A phenylalanine on a β-strand marked this site on the target, a ComF family protein from Sporomusaceae. Around it lay loops bearing leucine, valine and alanine, with a few charged residues nearby. The binder was a 125-residue nanobody (VHH). All structures and binding outcomes here came from computational prediction, and none was measured experimentally.

Target sequence: MLGTLVKACLDLVYPPKCPGCGKAVAEHGQWCPLCLGPVLSLKALSPALHRLKHLAGCFIVCQYSGAVRHLLQDIKFHGEDNKQAALAWLLTQAAGTVRFAGIDAVVPVPLHPKRRRERGYNQTELLFSSWSRKQGFLWLPDVLIRERETLPQWELPSNERRKNIRGAFRVQKSNLIQGKRILLVDDIFTTGATMDECAKTLLAVGAEKVEGLALASSSRG

Starting nanobody: DVQLVESGGGLVQPGGSLRLSCAASGRTFSTPFMGWFRQAPGKAREFVVAIFNNGSTQDAVSLEGRFTISRDNAKNTVYLQINSLRPEDTAVYYCASIPEVVFSEFWSYKYWQYWGQGTLVTVSS

This is the structural model for those sequences.
């Protein structure tokens, strides 16, 4: 009773607002139609232009700018439910537009060990786990392991990122990967070095094909 | 089945502009990907630009943003606006559609299912 009354009062003071423009929306985490169109910037990144040797391609949902960039930067633990919901909602809208036919399982890129220690969780897992299960995909969060502590990719120029991440990953439970078409997911695509090395590792244990999906990209197509 | 009919090709001067149209019939305009390819004499068919059913677009980076796709769902038509035309843009331009795709196949013309007959664009030197 008291919690319900407090929630009702908070909603009157803090009504659900669009993350893009601040206009009222029906539920926390929803985007208004006017902001959704420009934010939902679907792209298929060219493997050749991004020097992807193993990843078959990468589908991008949003530009890494504006409200999306701020939401991705501001993720906190329990106080970030609306922010995670807003980003996850964009994934749901993308799934209504592009079919992921033939995918057997979804595997998240492991978080850099420094970030994992600081945060206590992998935001990629939080963003993609519920979506993957709702799509009917097998969700495999424990298969791809980051074995080597490397410099953070964002601290390096693009030309050094591939050397930094080389050999950093291992597959455990490889029987879950063999013969499968894998959707490799990450929150942000930059040069693709991390995702391409993950794809190499998955292919080495017998994945049939590895395709990428990222929520946002700082790269042009 | 889907039928695609291109129009709007012709002779233009370098630096000029041209707008191509692609009228779709036989299926709803709900296919996820509509796009334009081109084939210059003696060359392979190459990707130019595509548009998703939600209006998002993807172009070939090598074309430097000179090619813009748009769609009119009420007319079941996609358009290709070509600006700052160059002699190397001389080609037959094809409208294409793929109703269901594994997105890694997007760039290869071999995986696109429906094709128009093409419309010739000639840029005089």
């Amino acid at each position: 009773m008291l919690g319900t009354l407090v929630k009702a009062c908070l909603d009157l003071v803090y009504p659900p607002k669009c993350p893009g423009c601040g206009k009222a929306v029906a539920e926390h985490g929803q985007w208004c139609p006017l902001c959704l169109g420009p934010v939902l910037s679907l792209k298929a990144l060219s493997p050749a232009l991004h020097r992807l040797k193993h990843l078959a391609g990468c589908f991008i949902v949003c530009q890494y700018s504006g409200a999306v960039r701020h939401l991705l930067q501001d993720i906190k633990f329990h106080g970030e439910d609306n922010k995670q919901a807003a980003l996850a909602w964009l994934l749901t809208q993308a799934a209504g537009t592009v079919r992921f036919a033939g995918i057997d399982a979804v595997v998240p890129v492991p978080l850099h060990p420094k970030r994992r220690r600081e945060r206590g969780y992998n935001q990629t897992e939080l963003l993609f786990s519920s979506w993957s299960r709702k799509q009917g995909f097998l969700w495999l969060p424990d298969v791809l392991i980051r074995e080597r502590e490397t410099l953070p990719q964002w601290e390096l120029p693009s030309n050094e990122r591939r050397k930094n991440i080389r050999g950093a990953f291992r597959v455990q439970k490889s029987n879950l990967i063999q013969g499968k078409r894998i959707l490799l997911v990450d929150d942000i695509f930059t040069t693709g070095a991390t995702m391409d090395e993950c794809a190499k590792t998955l292919l080495a244990v017998g994945a049939e094909k590895v395709e990428g999906l990222a929520l946002a990209s700082s790269s042009r197509g | 089945d889907v039928q695609l009919v291109e129009s709007g090709g012709g002779l233009v001067q370098p630096g000029g502009s041209l707008r191509l149209s692609c009228a779709a019939s036989g299926r709803t305009f709900s296919t996820p990907f509509m796009g334009w390819f081109r084939q210059a004499p003696g060359k392979a068919r190459e990707f130019v630009v595509a548009i998703f059913n939600n209006g998002s677009t993807q172009d070939a980076v090598s074309l430097e943003g000179r090619f813009t796709i748009s769609r009119d769902n009420a007319k079941n038509t996609v358009y290709l606006q070509i600006n700052s035309l160059r002699p190397e843009d001389t080609a037959v331009y094809y409208c294409a559609s793929i109703p269901e795709v594994v997105f890694s196949e997007f760039w290869s013309y071999k995986y696109w299912q429906y094709w128009g007959q093409g419309t010739l664009v000639t840029v005089s030197s």

Numbering ran sequentially along each chain, without an antibody scheme. A script chose the mutations, and each candidate was built from and compared with the best design so far, called the reference. The first reference was the starting nanobody, which had no reliable bound pose.

## Candidate 1: S56T

S56T added a methyl group to a CDR2 serine whose contacts could not be assigned. After S56T, the predicted affinity for the target was lower. The pose remained uncertain, so the structure offered no explanation, and S56 stayed.

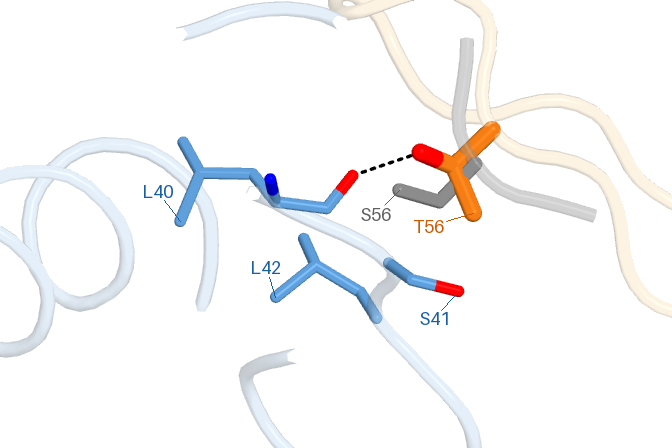
S56T near target L40, S41 and L42, with the old side chain in gray, the new one in orange and target residues in blue. In every panel, a dashed line is a polar contact in that particular model; only those that persist from model to model count as bonds in the text.

## Candidate 2: N54G/W107D

N54G removed a CDR2 side chain, while W107D replaced a large CDR3 aromatic with a small acid. Neither original residue had dependable contacts. Benchmarked against the reference, this variant ranked lower for predicted binding. It too lacked a settled pose, and the two effects could not be separated. Both mutations were dropped.

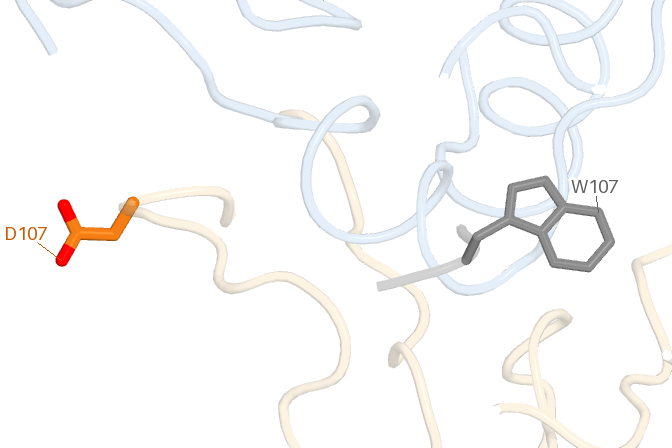
W107D, with the old binder laid onto the new pose and no target residue close enough to draw.

## Candidate 3: F103Y

F103Y added a hydroxyl to a CDR3 ring whose partners were still unknown. For modelled binding to the target, F103Y was harmful. No trustworthy pose emerged to show why, and the starting nanobody remained the reference.

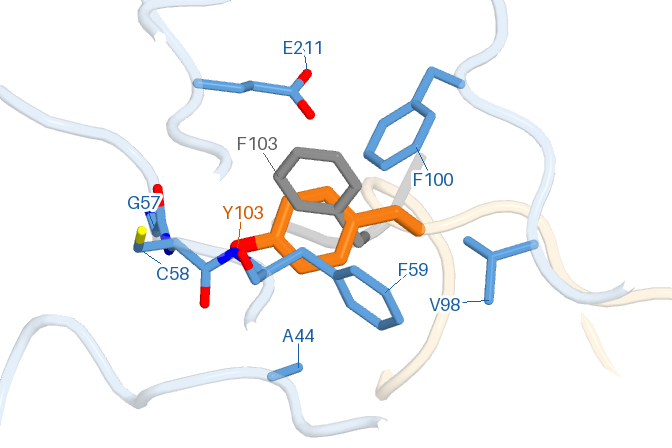
F103Y with target A44, G57, C58, F59, V98, F100 and E211.

## Candidate 4: W107F

This candidate swapped the CDR3 tryptophan, still without assignable contacts, for a smaller aromatic. As for W107F, the binder ended up binding better in the prediction. A credible pose appeared, with F107 resting against A44 in a target loop. A phenyl ring may have fitted this nonpolar spot more easily than the bulkier indole. This candidate became the reference.

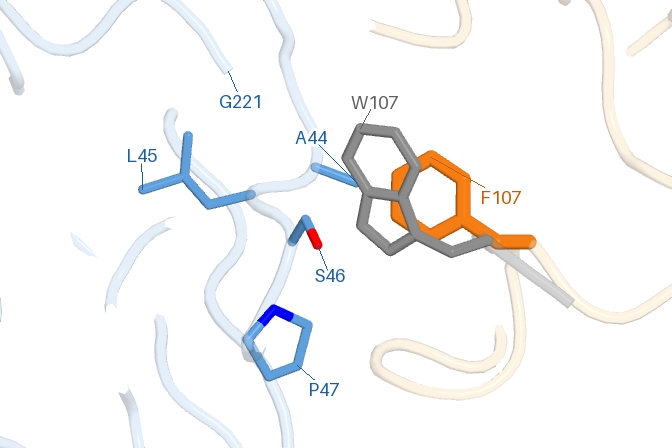
W107F with target A44, L45, S46, P47 and G221.

## Candidate 5: V101D

V101D put an acid in place of a CDR3 valine that lay against target F59 and V98 and made backbone-to-backbone hydrogen bonds with target R99 and A101. After V101D, the computed affinity was far lower. The pose was no longer reliable. Burying a charge among nonpolar side chains was probably costly and may have disrupted the backbone pairing as well. V101 stayed.

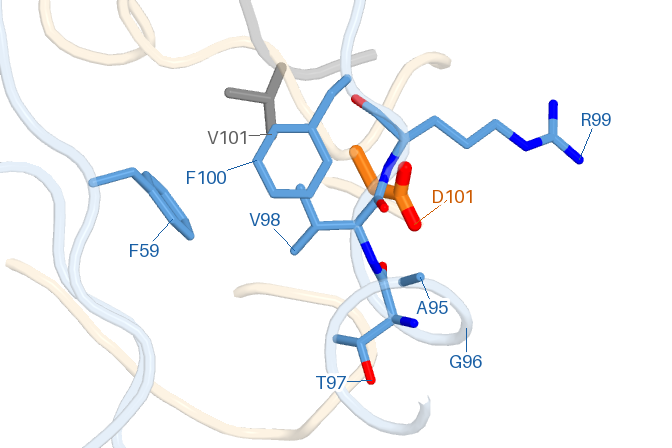
V101D, laid onto the earlier design's pose, with target F59, A95, G96, T97, V98, R99 and F100.

## Candidate 6: E100Y/V101Y

E100Y/V101Y placed two tyrosines side by side in CDR3. Binder E100 had touched target R99 and A101, whose backbones paired with binder V101 as its side chain met target F59 and V98. Against the reference, the variant ranked far lower for predicted binding and was discarded. It had no dependable pose. Large rings could have crowded the closely paired backbones, although this candidate could not show which mutation mattered.

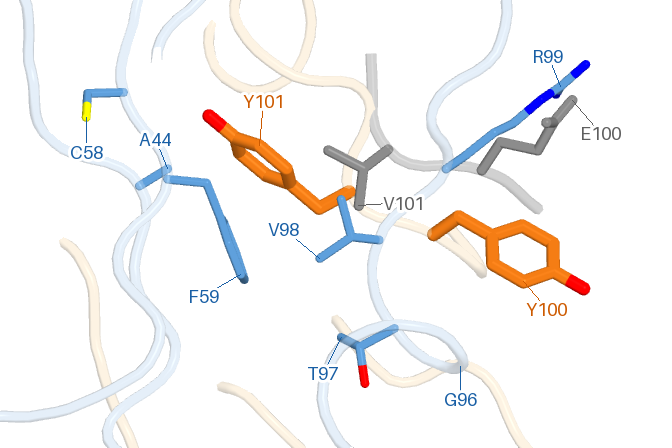
E100Y/V101Y with target A44, C58, F59, G96, T97, V98 and R99.

## Candidate 7: F106V

F106V shrank a CDR3 residue that only grazed target A44. For predicted binding, F106V was very harmful. The pose became uncertain, which the loss of so light a contact did not explain. The ring may have been supporting the shape of CDR3, and it was retained.

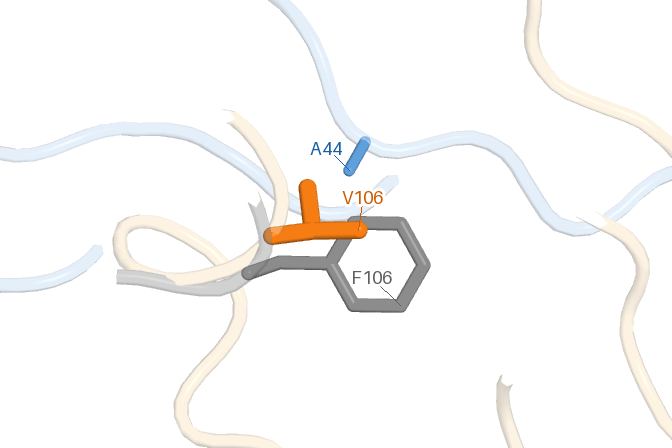
F106V with target A44.

## Candidate 8: E100I/F103Y

E100I/F103Y changed two CDR3 residues. Binder E100 had rested on target R99 and A101, and binder F103 on target F59, F100, I103, L183 and E211. With this pair, the binder ended up binding far worse in the model, and no convincing pose remained. A hydroxyl might have suited the largely nonpolar surroundings of position 103 poorly, in keeping with candidate 3, but E100I could also have contributed. Neither was kept.

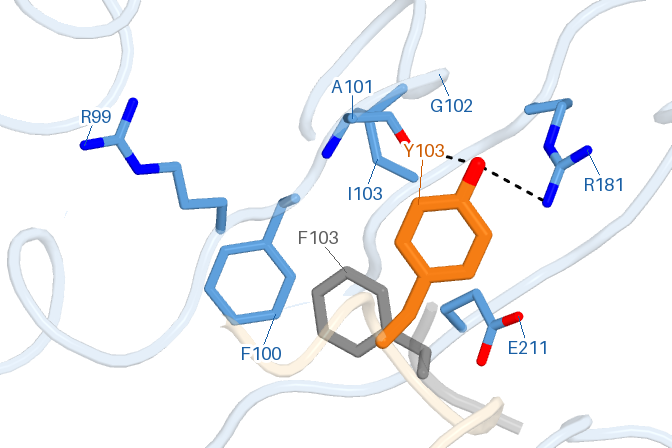
F103Y with target R99, F100, A101, G102, I103, R181 and E211.

## Candidate 9: F107T

F107T replaced the ring lying against target A44 with a short polar side chain. After F107T, the expected affinity was far lower, and the pose could no longer be trusted. Threonine probably covered too little of the target loop. Since tryptophan had also fared worse, the position seemed to suit a medium-sized nonpolar ring, and F107 stayed.

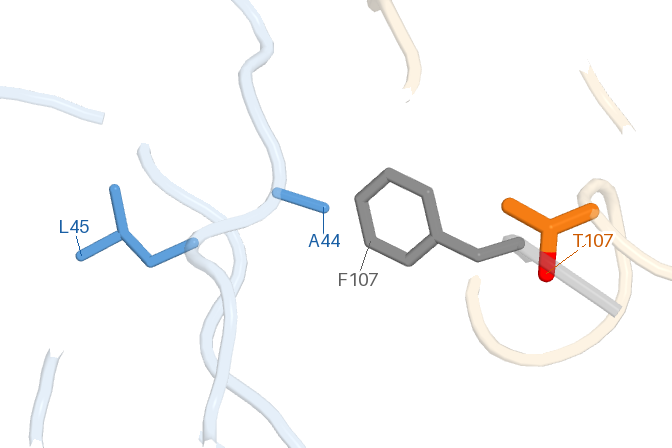
F107T with target A44 and L45.

## Candidate 10: F52Y

F52Y added a hydroxyl to the CDR2 ring that contacted target L42 and F59. Benchmarked against the reference, the variant ranked about equally for predicted binding. Y52 kept both partners and also reached target T97 and V98, while binder S56 gained a hydrogen bond to the target L42 backbone. However, binder F33 lost touch with target V98, and binder V101 with target F59. These changes may have cancelled out, and the reference was unchanged.

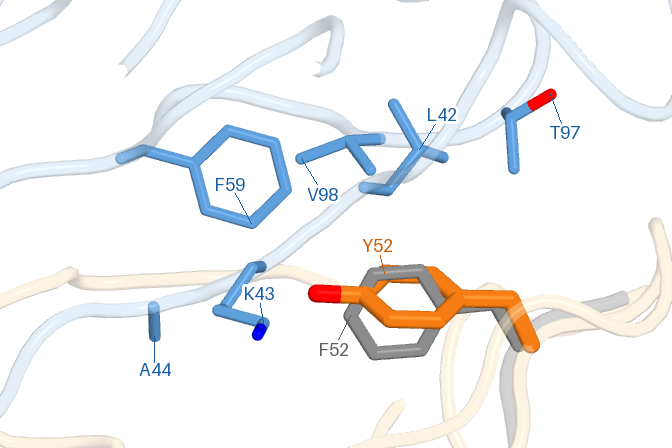
F52Y with target L42, K43, A44, F59, T97 and V98.

## Candidate 11: F103V

F103V put a small branched side chain in place of the ring that touched target F59, F100, I103, L183 and E211. For computed binding, F103V was highly beneficial.

V103 kept target F59, F100 and E211, and exchanged I103 and L183 for G57 and C58. Elsewhere, binder S104 came against target E211, binder Q58 met target K43, and binder S56 hydrogen-bonded to the target L42 backbone. The smaller side chain probably let the nanobody sit closer to the target strands than either aromatic allowed. This candidate, carrying F103V/W107F, became the reference.

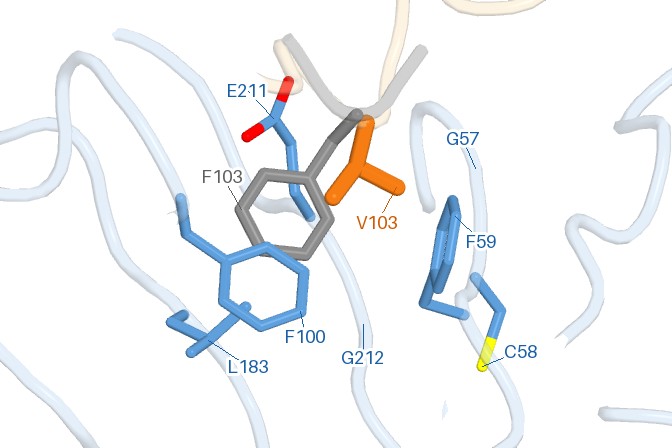
F103V with target G57, C58, F59, F100, L183, E211 and G212.

## Candidate 12: E105D

E105D shortened a CDR3 acid that formed a salt bridge with target K209. As for E105D, the binder ended up with worse predicted binding. D105 hardly reached K209, suggesting that the right charge was of little use without enough length. Binder V103 gained a backbone hydrogen bond to target E211, but binder S104 lost its hydrogen bond to that residue, and binder Q58 left target A44. E105 stayed.

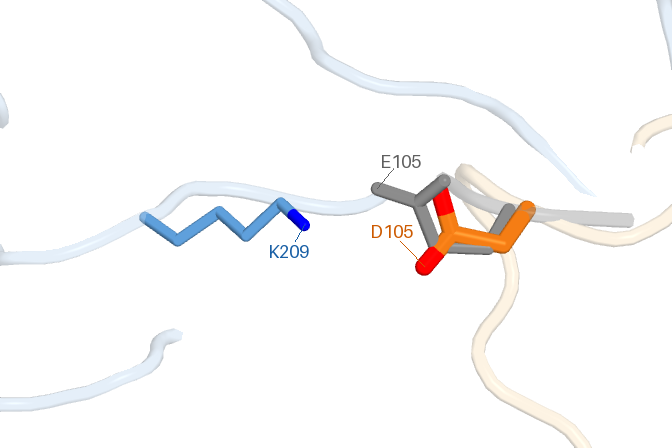
E105D with target K209.

## Candidate 13: F33Y

F33Y altered a CDR1 residue with no consistent target contact in this reference. After F33Y, the modelled affinity was about the same. Y33 hydrogen-bonded to the backbone of target T97 and leaned on target V98, while binder N54 lost its hydrogen bond to the target L40 backbone. One polar contact apparently replaced another, and the mutation was not adopted.

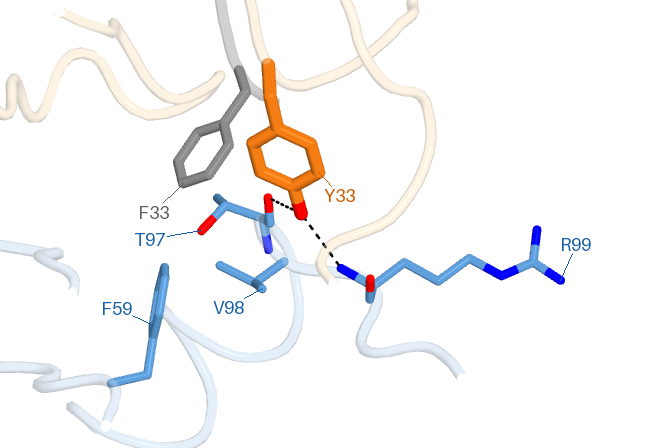
F33Y with target F59, T97, V98 and R99.

## Candidate 14: F52Y

F52Y was tried on the reference containing V103, where binder F52 touched target L42, F59, T97 and V98. In that comparison, the variant ranked about level for predicted binding. Y52 kept all those partners except T97. As in candidate 10, the hydroxyl made no hydrogen bond to the target, so the shared ring probably did the useful work. F52 stayed.

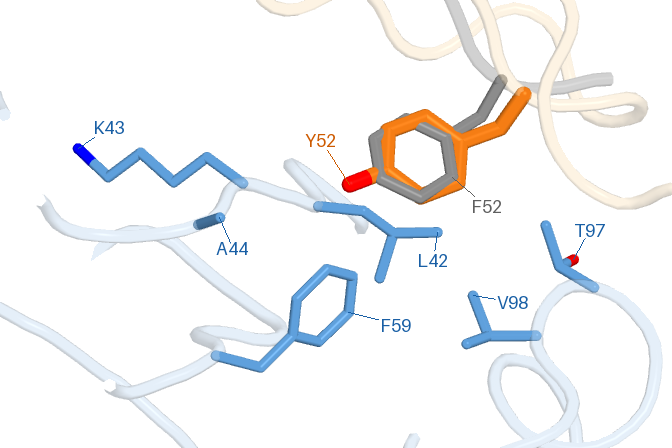
F52Y with target L42, K43, A44, F59, T97 and V98.

## Candidate 15: N54K/P99G

N54K/P99G changed both CDR2 and CDR3. Binder N54 had hydrogen-bonded to the target L40 backbone and touched target T97, while binder P99 only brushed target R99. For predicted binding, the pair was beneficial.

K54 hydrogen-bonded to Q93 on a target helix, and G99 still only brushed R99. Binder F33 gained target L42, and binder F52 traded target F59 for A94. Binder S56 lost its packing against target L42 and a hydrogen bond to the target L40 backbone. Lysine's reach or glycine's flexibility could have helped, but neither was tested alone. Both were carried into the new reference.

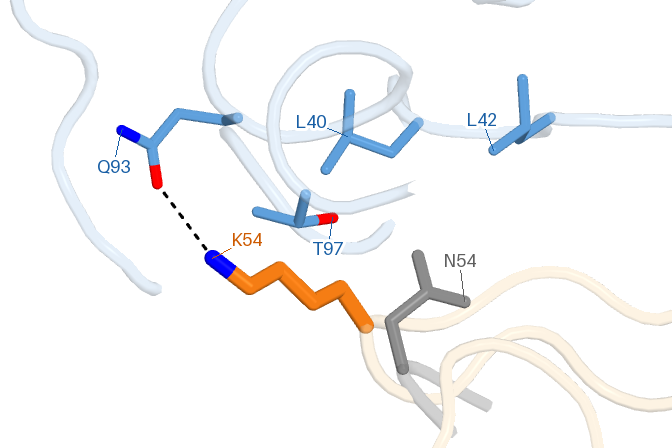
N54K with target L40, L42, Q93 and T97.

## Candidate 16: E100G/Q113E

E100G/Q113E removed one CDR3 acid and introduced another. Binder E100 had lain against target R99 and A101, whereas binder Q113 had no lasting target contact. With these mutations, the binder was predicted to bind about as well as before. G100 made only slight contact with R99, and E113 formed a salt bridge with it. The new charge pair may have offset the lost packing. The reference did not change.

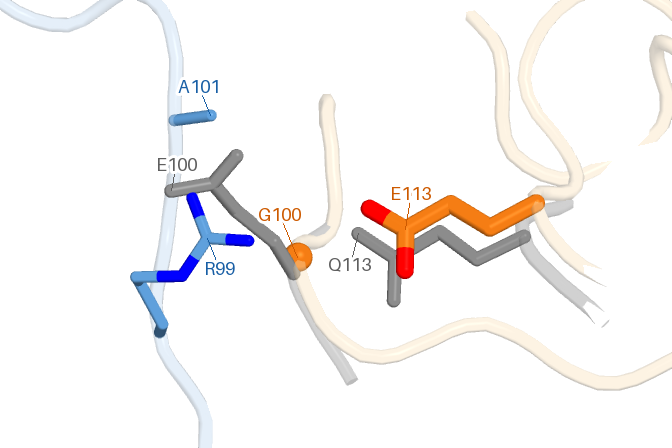
E100G/Q113E with target R99 and A101.

## Candidate 17: V101Y

V101Y, this time alone, enlarged the valine that nestled against target F59, V98 and F100 and paired with the backbone of target R99 and A101. After V101Y, the predicted affinity was far lower.

The pose shifted, and Y101 touched target V98 and hydrogen-bonded to the backbone of target T97 and V98 instead. Binder F47 picked up target A44, L45 and S46, while binder F52, Q58 and E100 lost target A94, K43 and R99, respectively. Tyrosine was probably too large to preserve the backbone pairing. Together with V101D, this pointed to a need for a small nonpolar residue, and V101 stayed.

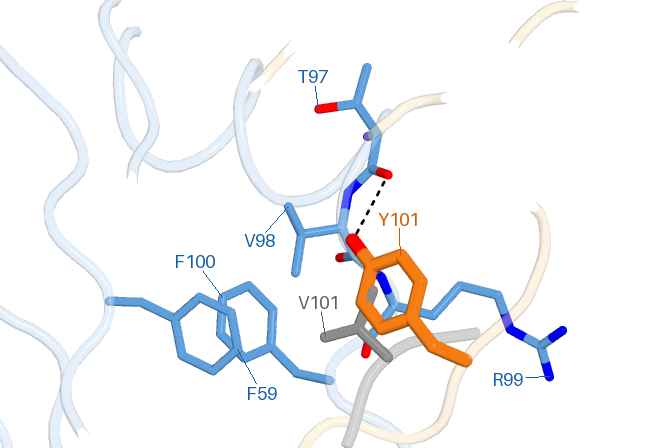
V101Y with target F59, T97, V98, R99 and F100.

## The resulting design

The best design overall was candidate 15, carrying N54K/P99G/F103V/W107F. Its predicted binding was far better than that of the starting nanobody, and its interface was modelled with confidence.

Final nanobody: DVQLVESGGGLVQPGGSLRLSCAASGRTFSTPFMGWFRQAPGKAREFVVAIFNKGSTQDAVSLEGRFTISRDNAKNTVYLQINSLRPEDTAVYYCASIGEVVVSEFFSYKYWQYWGQGTLVTVSS

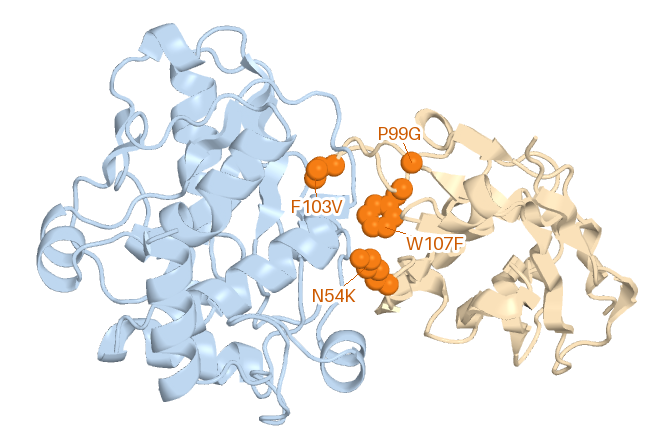
The whole final complex, with the target in pale blue, the binder in pale orange and side chains that differ from the start as orange spheres.

## What the predictions favored

The predictions favored compact nonpolar side chains at the center of the interface. Valines at binder positions 101 and 103 met target F59 and F100, and binder V101 also paired with the backbone of target R99 and A101. Phenylalanine was preferred at binder positions 106 and 107, both against target A44, with F107 extending to target L45 and S46. Binder F33 and F52 covered target L42, and tyrosine was tolerated at either position without a clear gain.

Polar contacts surrounded this core. Binder S56, T57 and Q58 hydrogen-bonded to the target loop from L42 to A44, and binder S104 to target K209 and E211. Binder K54 reached target Q93, although its predicted benefit was shared with G99. Glutamate was favored over aspartate at binder position 105, even though its salt bridge was not among the final design's contacts.

The predictions argued against an acid or a bulky ring at binder position 101, aromatics at 103, valine at 106, and either tryptophan or a small polar residue at 107. A new hydrogen bond or salt bridge did not ensure better predicted binding when other contacts were lost alongside it.